The target is a toxin from Streptosporangiaceae, or possibly one domain of it. Its binding site centres on strands bearing leucine and isoleucine side chains along with an arginine, a tyrosine and a histidine, bordered by loops and lysine-bearing helices.

Target sequence: MEVHKAALKHGIAHEDVVHATRGFLIAYPLAHEDEEGPRRELRLGPDRAGNLLETIVLYLDDGRELAIHAMPMRRKYRDLLRGGSRREHV

The binder is a helical minibinder of 82 residues.

Starting sequence: ARRMIRDAKRLLRRIKKALKRVKSKRLKRRHRKLVKRYERIKRAFESASSSDRKAMRRIMDNLYSLFSDMFVLWLDIDFRDE

All structures and binding effects here are model predictions, so experiments might show something different.

The binder's third helix lies across the target's strands, while its first helix meets the target loop containing Glu36 and Gly37. Each candidate makes one or more substitutions in the working design, the best binder so far, and is compared with it.

## Candidate 1: Asp78Ile + Glu82Gln

The binder's Asp78 ends the third helix and Glu82 sits in the tail beyond, neither in steady contact with the target. By the model, this candidate is more likely to bind, and it becomes the working design. Ile78 grazes target Tyr28, while Gln82 stays free. A nonpolar group beside that ring may help, as may the reduced negative charge, but the effects cannot be separated.

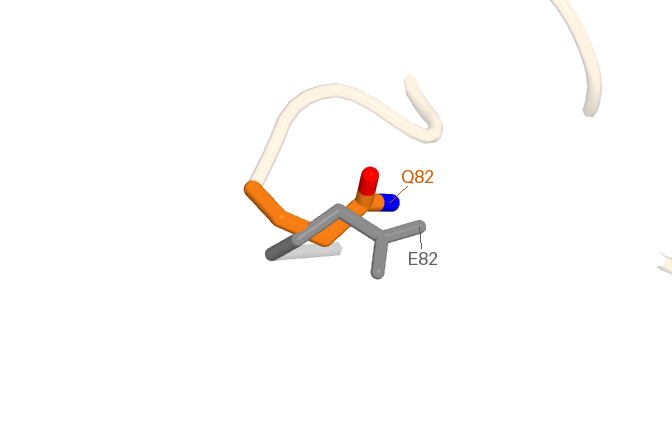
Glu82Gln is shown with the old side chain gray and the new one orange; target residues, blue in close-ups, are too distant to appear here. In every panel, a dashed line is a polar contact in that particular model; some don't hold up in repeat predictions, and the text doesn't count them.

## Candidate 2: Arg14Leu

Arg14, on the binder's first helix, only brushes target His32. With leucine there, the predicted chance of binding is about the same, so arginine stays. Leu14 lightly touches target Glu36, apparently exchanging one marginal contact for another.

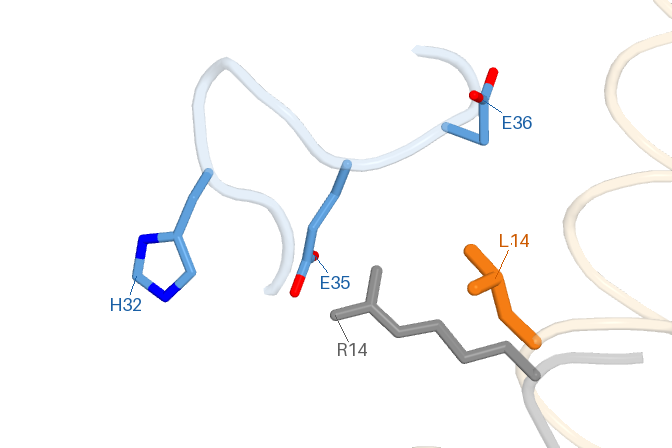
Arg14Leu is shown with target His32, Glu35 and Glu36.

## Candidate 3: Asp61Leu

On the binder's third helix, Asp61 rests against target His4 and Lys5, with a hydrogen bond to the former and a salt bridge to the latter. The model finds the leucine variant far less likely to bind, and it is dropped. No reliable bound arrangement emerges. Leucine is close to aspartate in size but cannot make either polar interaction, which probably explains the loss.

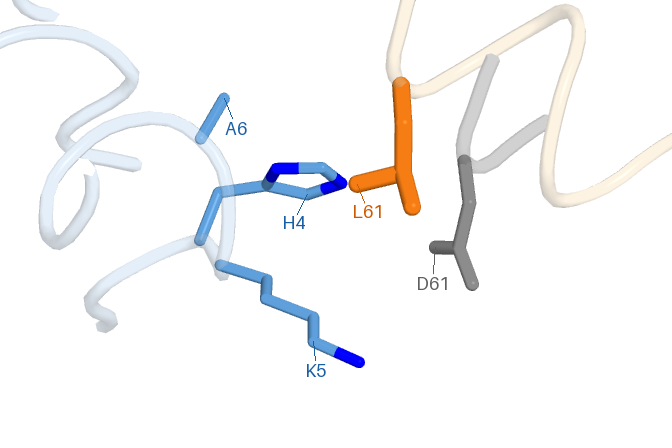
Asp61Leu is shown with target His4, Lys5 and Ala6.

## Candidate 4: Val72Trp

The binder's Val72 lies against target His69. Tryptophan makes the design less likely to bind in the model and is not kept. The large ring reaches target His10 and Met71 as well as His69, but contacts shift elsewhere: binder Asp61 no longer packs against target His4, and binder Phe71 leaves target Leu30. The added bulk may disturb how the helix sits.

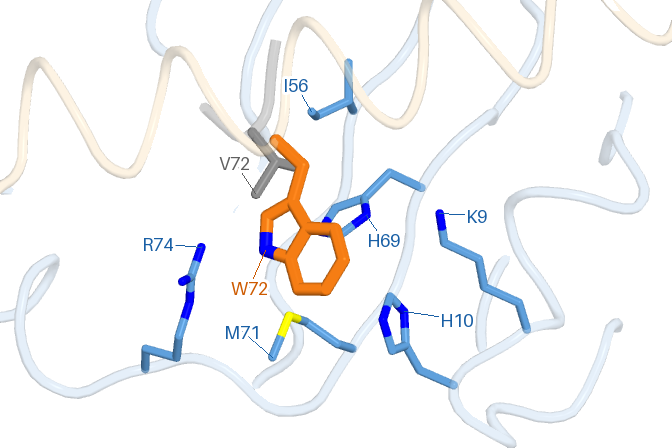
Val72Trp is shown among target residues including His10, His69 and Met71.

## Candidate 5: Asp69Pro + Val72Ala

Binder Asp69 forms a salt bridge with target Lys9, and Val72 meets target His69. This pair is predicted to be far less likely to bind and is set aside. The model cannot place it with confidence. Proline lacks the backbone hydrogen that a helix needs, making it a plausible culprit, although the lost charge and smaller alanine could also contribute.

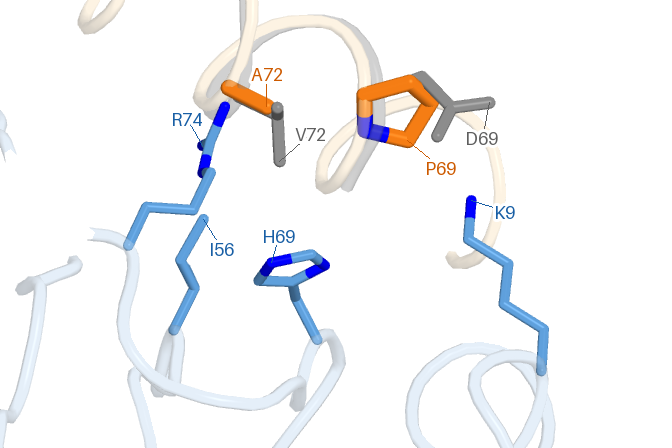
Asp69Pro + Val72Ala is laid onto the earlier design's pose, beside target Lys9, Ile56, His69 and Arg74.

## Candidate 6: Leu75Phe

Leu75 of the binder nestles among target Leu30, Leu42 and Ile56. Binding becomes far less likely by the model, so leucine remains. Phe75 keeps those neighbours and adds target Tyr28 and Tyr77, while contacts with the target loop around Glu36 rearrange. The ring may be too large for this spot: touching more residues need not mean fitting better.

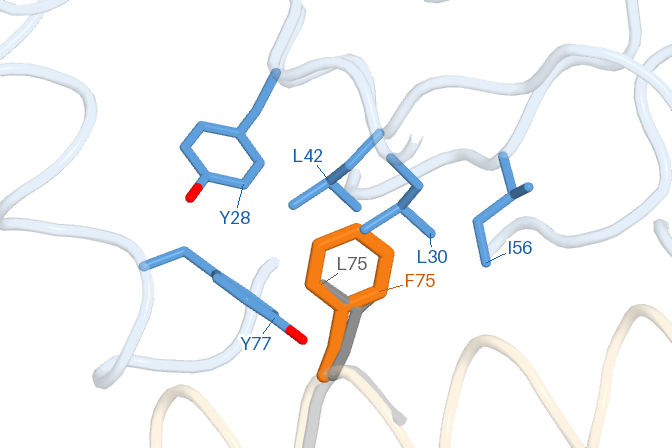
Leu75Phe is shown with target Tyr28, Leu30, Leu42, Ile56 and Tyr77.

## Candidate 7: Arg80Pro

Arg80, in the binder's tail, has no lasting contact with the target. The model rates the proline variant more likely to bind, and it is carried forward. Pro80 only skims target Lys76, but the backbone of binder Phe79 gains a hydrogen bond to that lysine. Proline restricts backbone rotation and may hold the tail in a suitable shape.

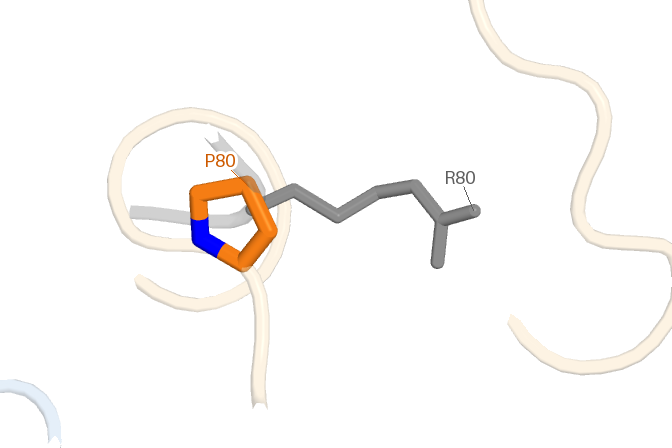
Arg80Pro is shown with no target residue near enough to draw.

## Candidate 8: Phe67Thr + Asp76Tyr

Binder Phe67 lightly contacts target Pro38 and Ile68, while Asp76 forms salt bridges with target Arg74 and Lys76. Together the substitutions leave the design far less likely to bind, by the model, and neither is kept. Thr67 rests on target Ile68, and Tyr76 hydrogen-bonds to target Arg74. Losing the salt bridges is one plausible cost; the altered packing of binder Phe71 and Leu75 is another.

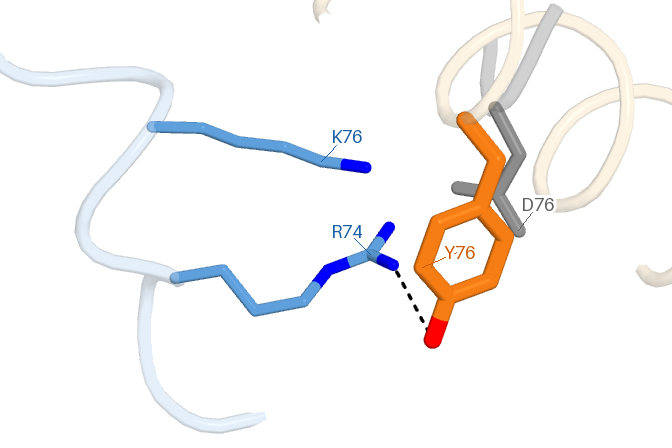
Asp76Tyr is shown with target Arg74 and Lys76.

## Candidate 9: Asp69Tyr + Phe71Leu

The binder's Asp69 pairs with target Lys9, and its Phe71 covers target Arg40, Ile56, Leu58 and Ile68. The computed result is a design far less likely to bind, which is discarded. Tyr69 finds no steady partner, Leu71 retains only target Arg40, and binder Asp61 loses its hydrogen bond to target His4. The disturbance seems to spread along the helix, though either substitution could be its source.

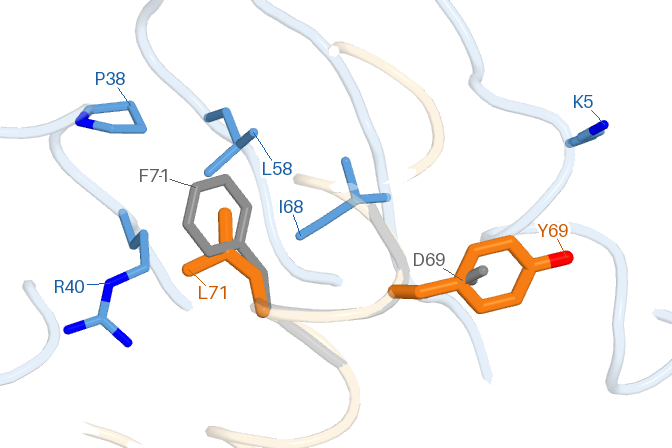
Asp69Tyr + Phe71Leu is shown with the old binder laid onto the new pose, near target Lys5, Pro38, Arg40, Leu58 and Ile68.

## Candidate 10: Val72Gln

Glutamine replaces the binder valine that sits against target His69. The model judges this candidate less likely to bind, so valine stays. Gln72 keeps the contact and adds a hydrogen bond to the histidine, so the contacts alone do not explain the result. One possibility is that the bond fails to repay the cost of taking a flexible, polar side chain out of water.

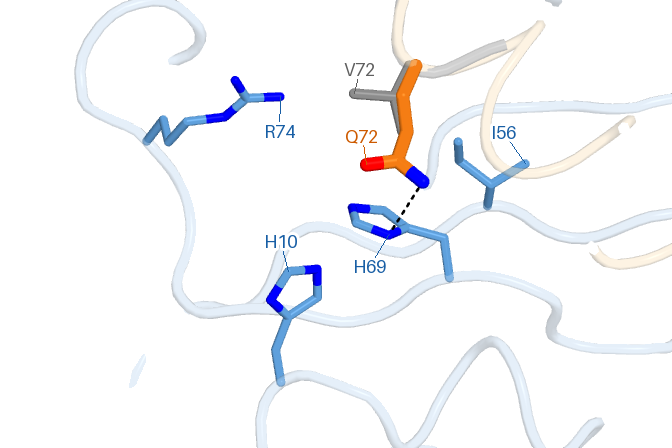
Val72Gln is shown with target His10, Ile56, His69 and Arg74.

## Candidate 11: Asp7Glu + Leu75Val

Asp7 on the binder's first helix touches target Gly37, and Leu75 fits among target Leu30, Leu42 and Ile56. With both changed, binding is predicted to be far less likely, and the working design stands. Glu7 adds a contact with target Glu36. Val75 touches target Leu30 and Tyr77 but misses Leu42 and Ile56. Valine may be too short, though its effect is not isolated.

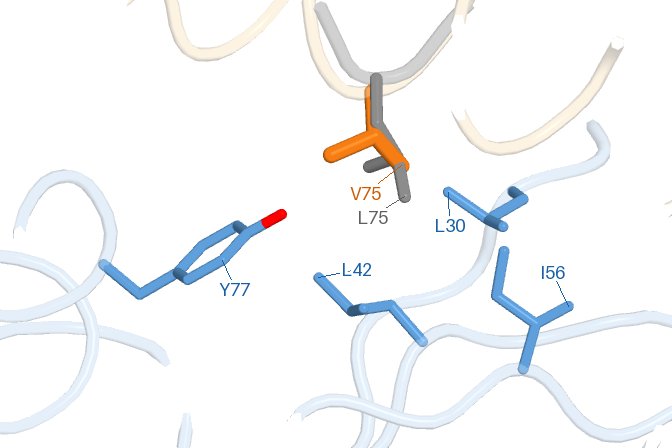
Leu75Val is shown with target Leu30, Leu42, Ile56 and Tyr77.

## Candidate 12: Arg14Leu

This substitution returns in a binder that now carries Pro80, where Arg14 lies against target His32 and forms a salt bridge with target Asp34. The candidate is about as likely to bind in the model, and arginine is retained. Leu14 makes no steady contact, suggesting that this peripheral salt bridge contributes little.

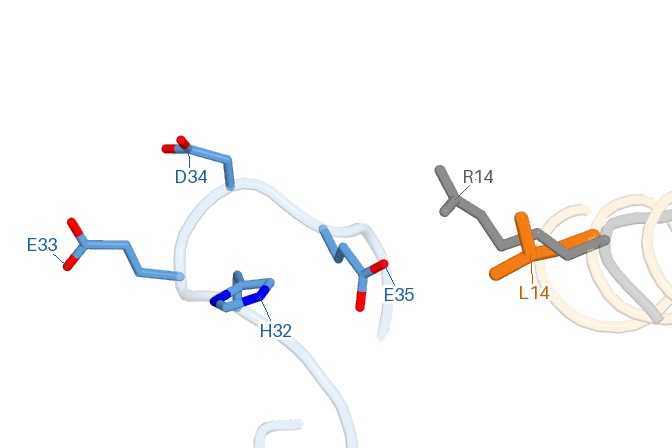
Arg14Leu is shown with target His32, Glu33, Asp34 and Glu35.

## Candidate 13: Val72Gln + Asp76Ser

Binder Val72 contacts target His69, and Asp76, a helical turn away, pairs with target Arg74 and Lys76. By the model, the combination is far less likely to bind, and it is not adopted. Gln72 hydrogen-bonds to target His69 and Arg74, while Ser76 scarcely reaches target Lys76. Since Val72Gln alone costs less, the further decline probably reflects the loss of the aspartate's salt bridges.

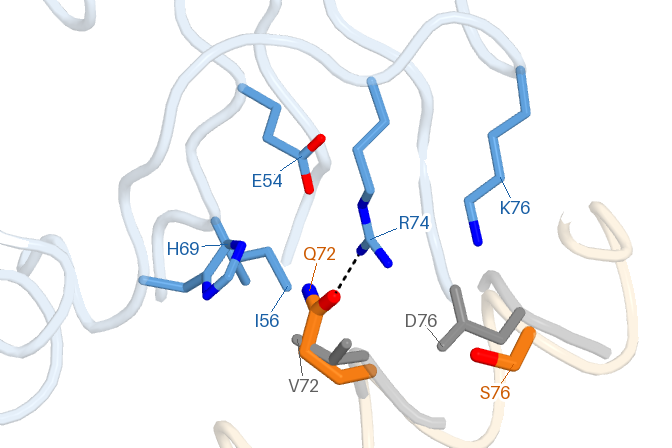
Val72Gln + Asp76Ser is shown with target Glu54, Ile56, His69, Arg74 and Lys76.

## Candidate 14: Asp61Ala

Alanine replaces binder Asp61, with its hydrogen bond to target His4 and salt bridge to target Lys5. The design comes out less likely to bind in the prediction and is dropped. Ala61 makes only glancing contact with the histidine. Like leucine, it removes the polar interactions, but its small size may be easier to accommodate.

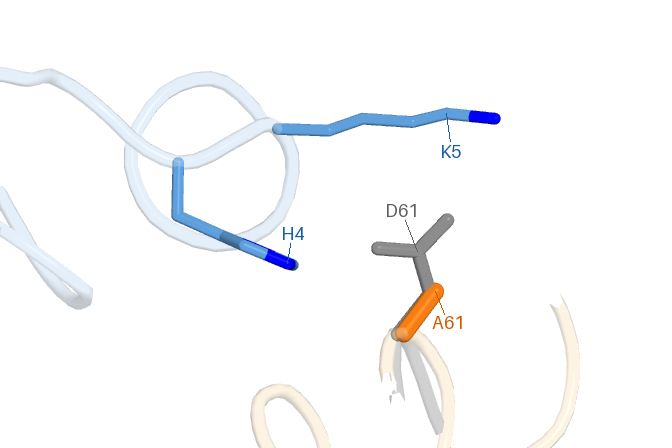
Asp61Ala is shown with target His4 and Lys5.

## Candidate 15: Phe67Trp + Leu75Pro

The binder's Phe67 brushes target Pro38 and Ile68, and its Leu75 contacts target Leu30, Leu42 and Ile56. The model considers this variant far less likely to bind, so neither substitution stays. Trp67 leans on target Arg40, while Pro75 meets target Tyr77 and makes a backbone hydrogen bond with target Lys76. Binder Ser68 loses its hydrogen bond to the backbone of target Ile68. Proline may distort the helix, though the bulky tryptophan could also displace it.

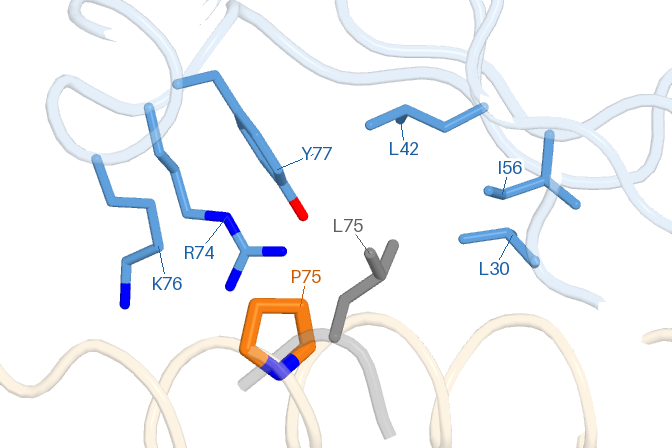
Leu75Pro is shown with target Leu30, Leu42, Ile56, Arg74, Lys76 and Tyr77.

## Candidate 16: Asp61Asn

Binder Asp61, the partner of target His4 and Lys5, becomes its neutral amide counterpart. The modelled likelihood of binding is essentially unchanged, and aspartate stays. Asn61 loses the salt bridge but still touches both residues and hydrogen-bonds to the histidine. Read alongside leucine and alanine, this suggests that a compact hydrogen-bonding group matters more here than charge.

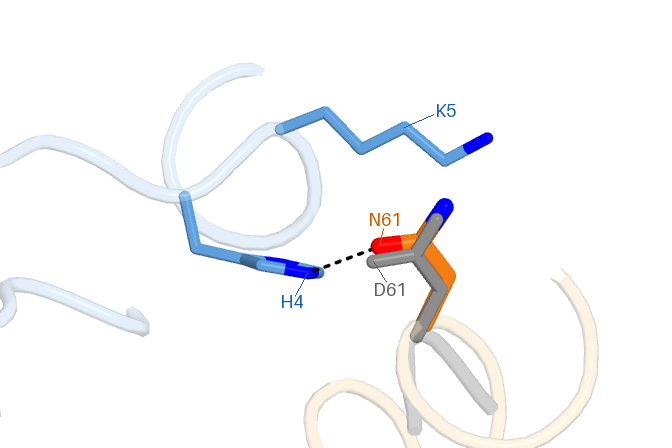
Asp61Asn is shown with target His4 and Lys5.

## Candidate 17: Val72Thr + Asp81Trp

Binder Val72 sits against target His69, and Asp81 in the tail forms a salt bridge with target Lys76. Changing both makes binding far less likely by the model, and the pair is set aside. Thr72 and Trp81 each touch the same partner as before, but the salt bridge is gone. That loss, the added polarity at binder position 72, or both may be responsible.

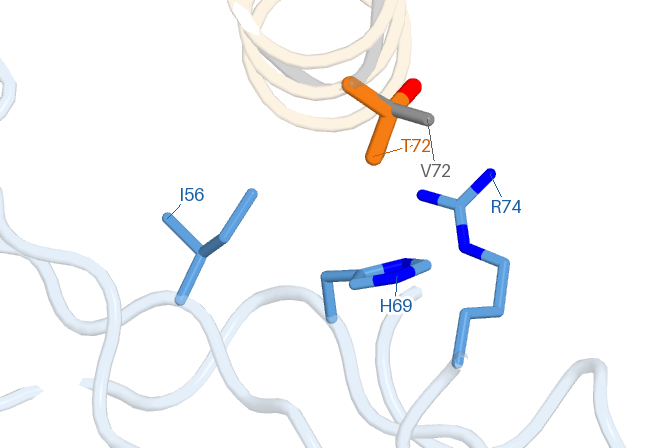
Val72Thr is shown with target Ile56, His69 and Arg74.

## Candidate 18: Tyr64Leu + Pro80Lys

The binder's Tyr64 spans target His4, Leu58, Leu66 and Ile68, while Pro80 just reaches target Lys76. This candidate is predicted to be less likely to bind and is not kept. Leu64 retains only target His4 and Leu66. Lys80 still grazes target Lys76, but the backbone hydrogen bond from binder Phe79 disappears. Reduced hydrophobic coverage and a looser tail could each contribute.

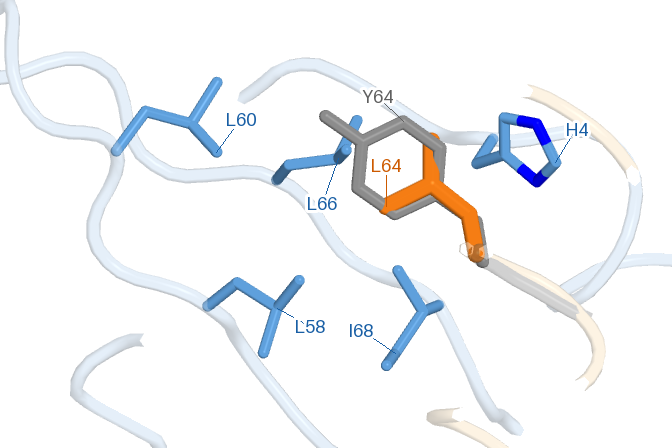
Tyr64Leu is shown with target His4, Leu58, Leu60, Leu66 and Ile68.

## Candidate 19: Phe71Asp

Phe71, on the binder's third helix, lies over target Arg40, Ile56, Leu58 and Ile68. With aspartate there, the candidate is more likely to bind by the model and becomes the working design. Asp71 gives up the ring's hydrophobic partners, touches target Leu30 and forms a salt bridge with target Arg40. Elsewhere, binder Tyr64 reaches target Leu60 and binder Arg14 pairs with target Glu36, although Leu75 leaves target Ile56. Matching the target arginine's charge plausibly outweighs the lost packing, a compensation that leucine at position 71 cannot offer.

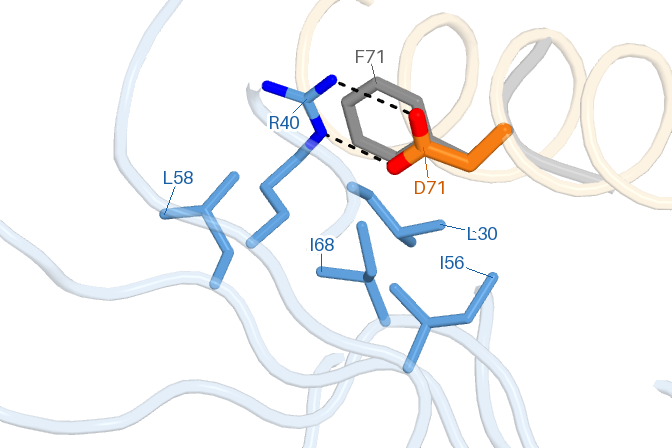
Phe71Asp is shown with target Leu30, Arg40, Ile56, Leu58 and Ile68.

## What this target wants from a binder

The best design overall is candidate 19, which carries Phe71Asp + Asp78Ile + Arg80Pro + Glu82Gln. By the model, it is far more likely to bind than the starting design, and its interface is predicted with confidence.

Final sequence: ARRMIRDAKRLLRRIKKALKRVKSKRLKRRHRKLVKRYERIKRAFESASSSDRKAMRRIMDNLYSLFSDMDVLWLDIIFPDQ

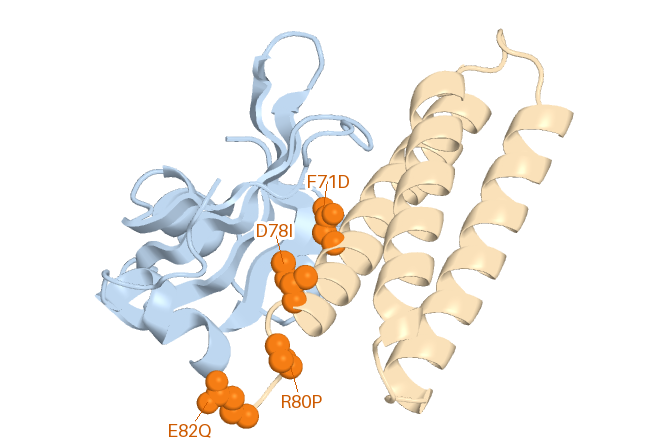
The final complex shows the target in pale blue and the binder in pale orange, with side chains that differ from the start as orange spheres.

The predictions favor a helix that combines well-sized nonpolar side chains with acidic ones facing the target's positive charges. Binder Tyr64 covers target Leu58, Leu60 and Leu66, Leu75 fits against target Leu30 and Leu42, and a compact Val72 suits target His69. Binder Ile78 and Phe79 both lie against target Tyr28.

Around this packing, binder Asp71 pairs with target Arg40, and Asp76 with target Arg74 and Lys76. Binder Asp69 and Asp81 pair with target Lys9 and Lys76 respectively, though their value is less certain because they are changed only in combinations. Binder position 61 favors aspartate or asparagine, hydrogen-bonded to target His4, while Ser68 bonds to the backbone of target Ile68. Proline suits position 80 in the tail, and position 14 accepts either arginine or leucine.

The predictions argue against leucine or alanine at binder position 61, tryptophan or glutamine at 72, phenylalanine at 75, and loss of the charge at 76. Paired substitutions also caution against shrinking Tyr64 or Leu75 and against placing proline inside the third helix. Throughout, the model appears to reward a match in size and chemistry more than added contact alone.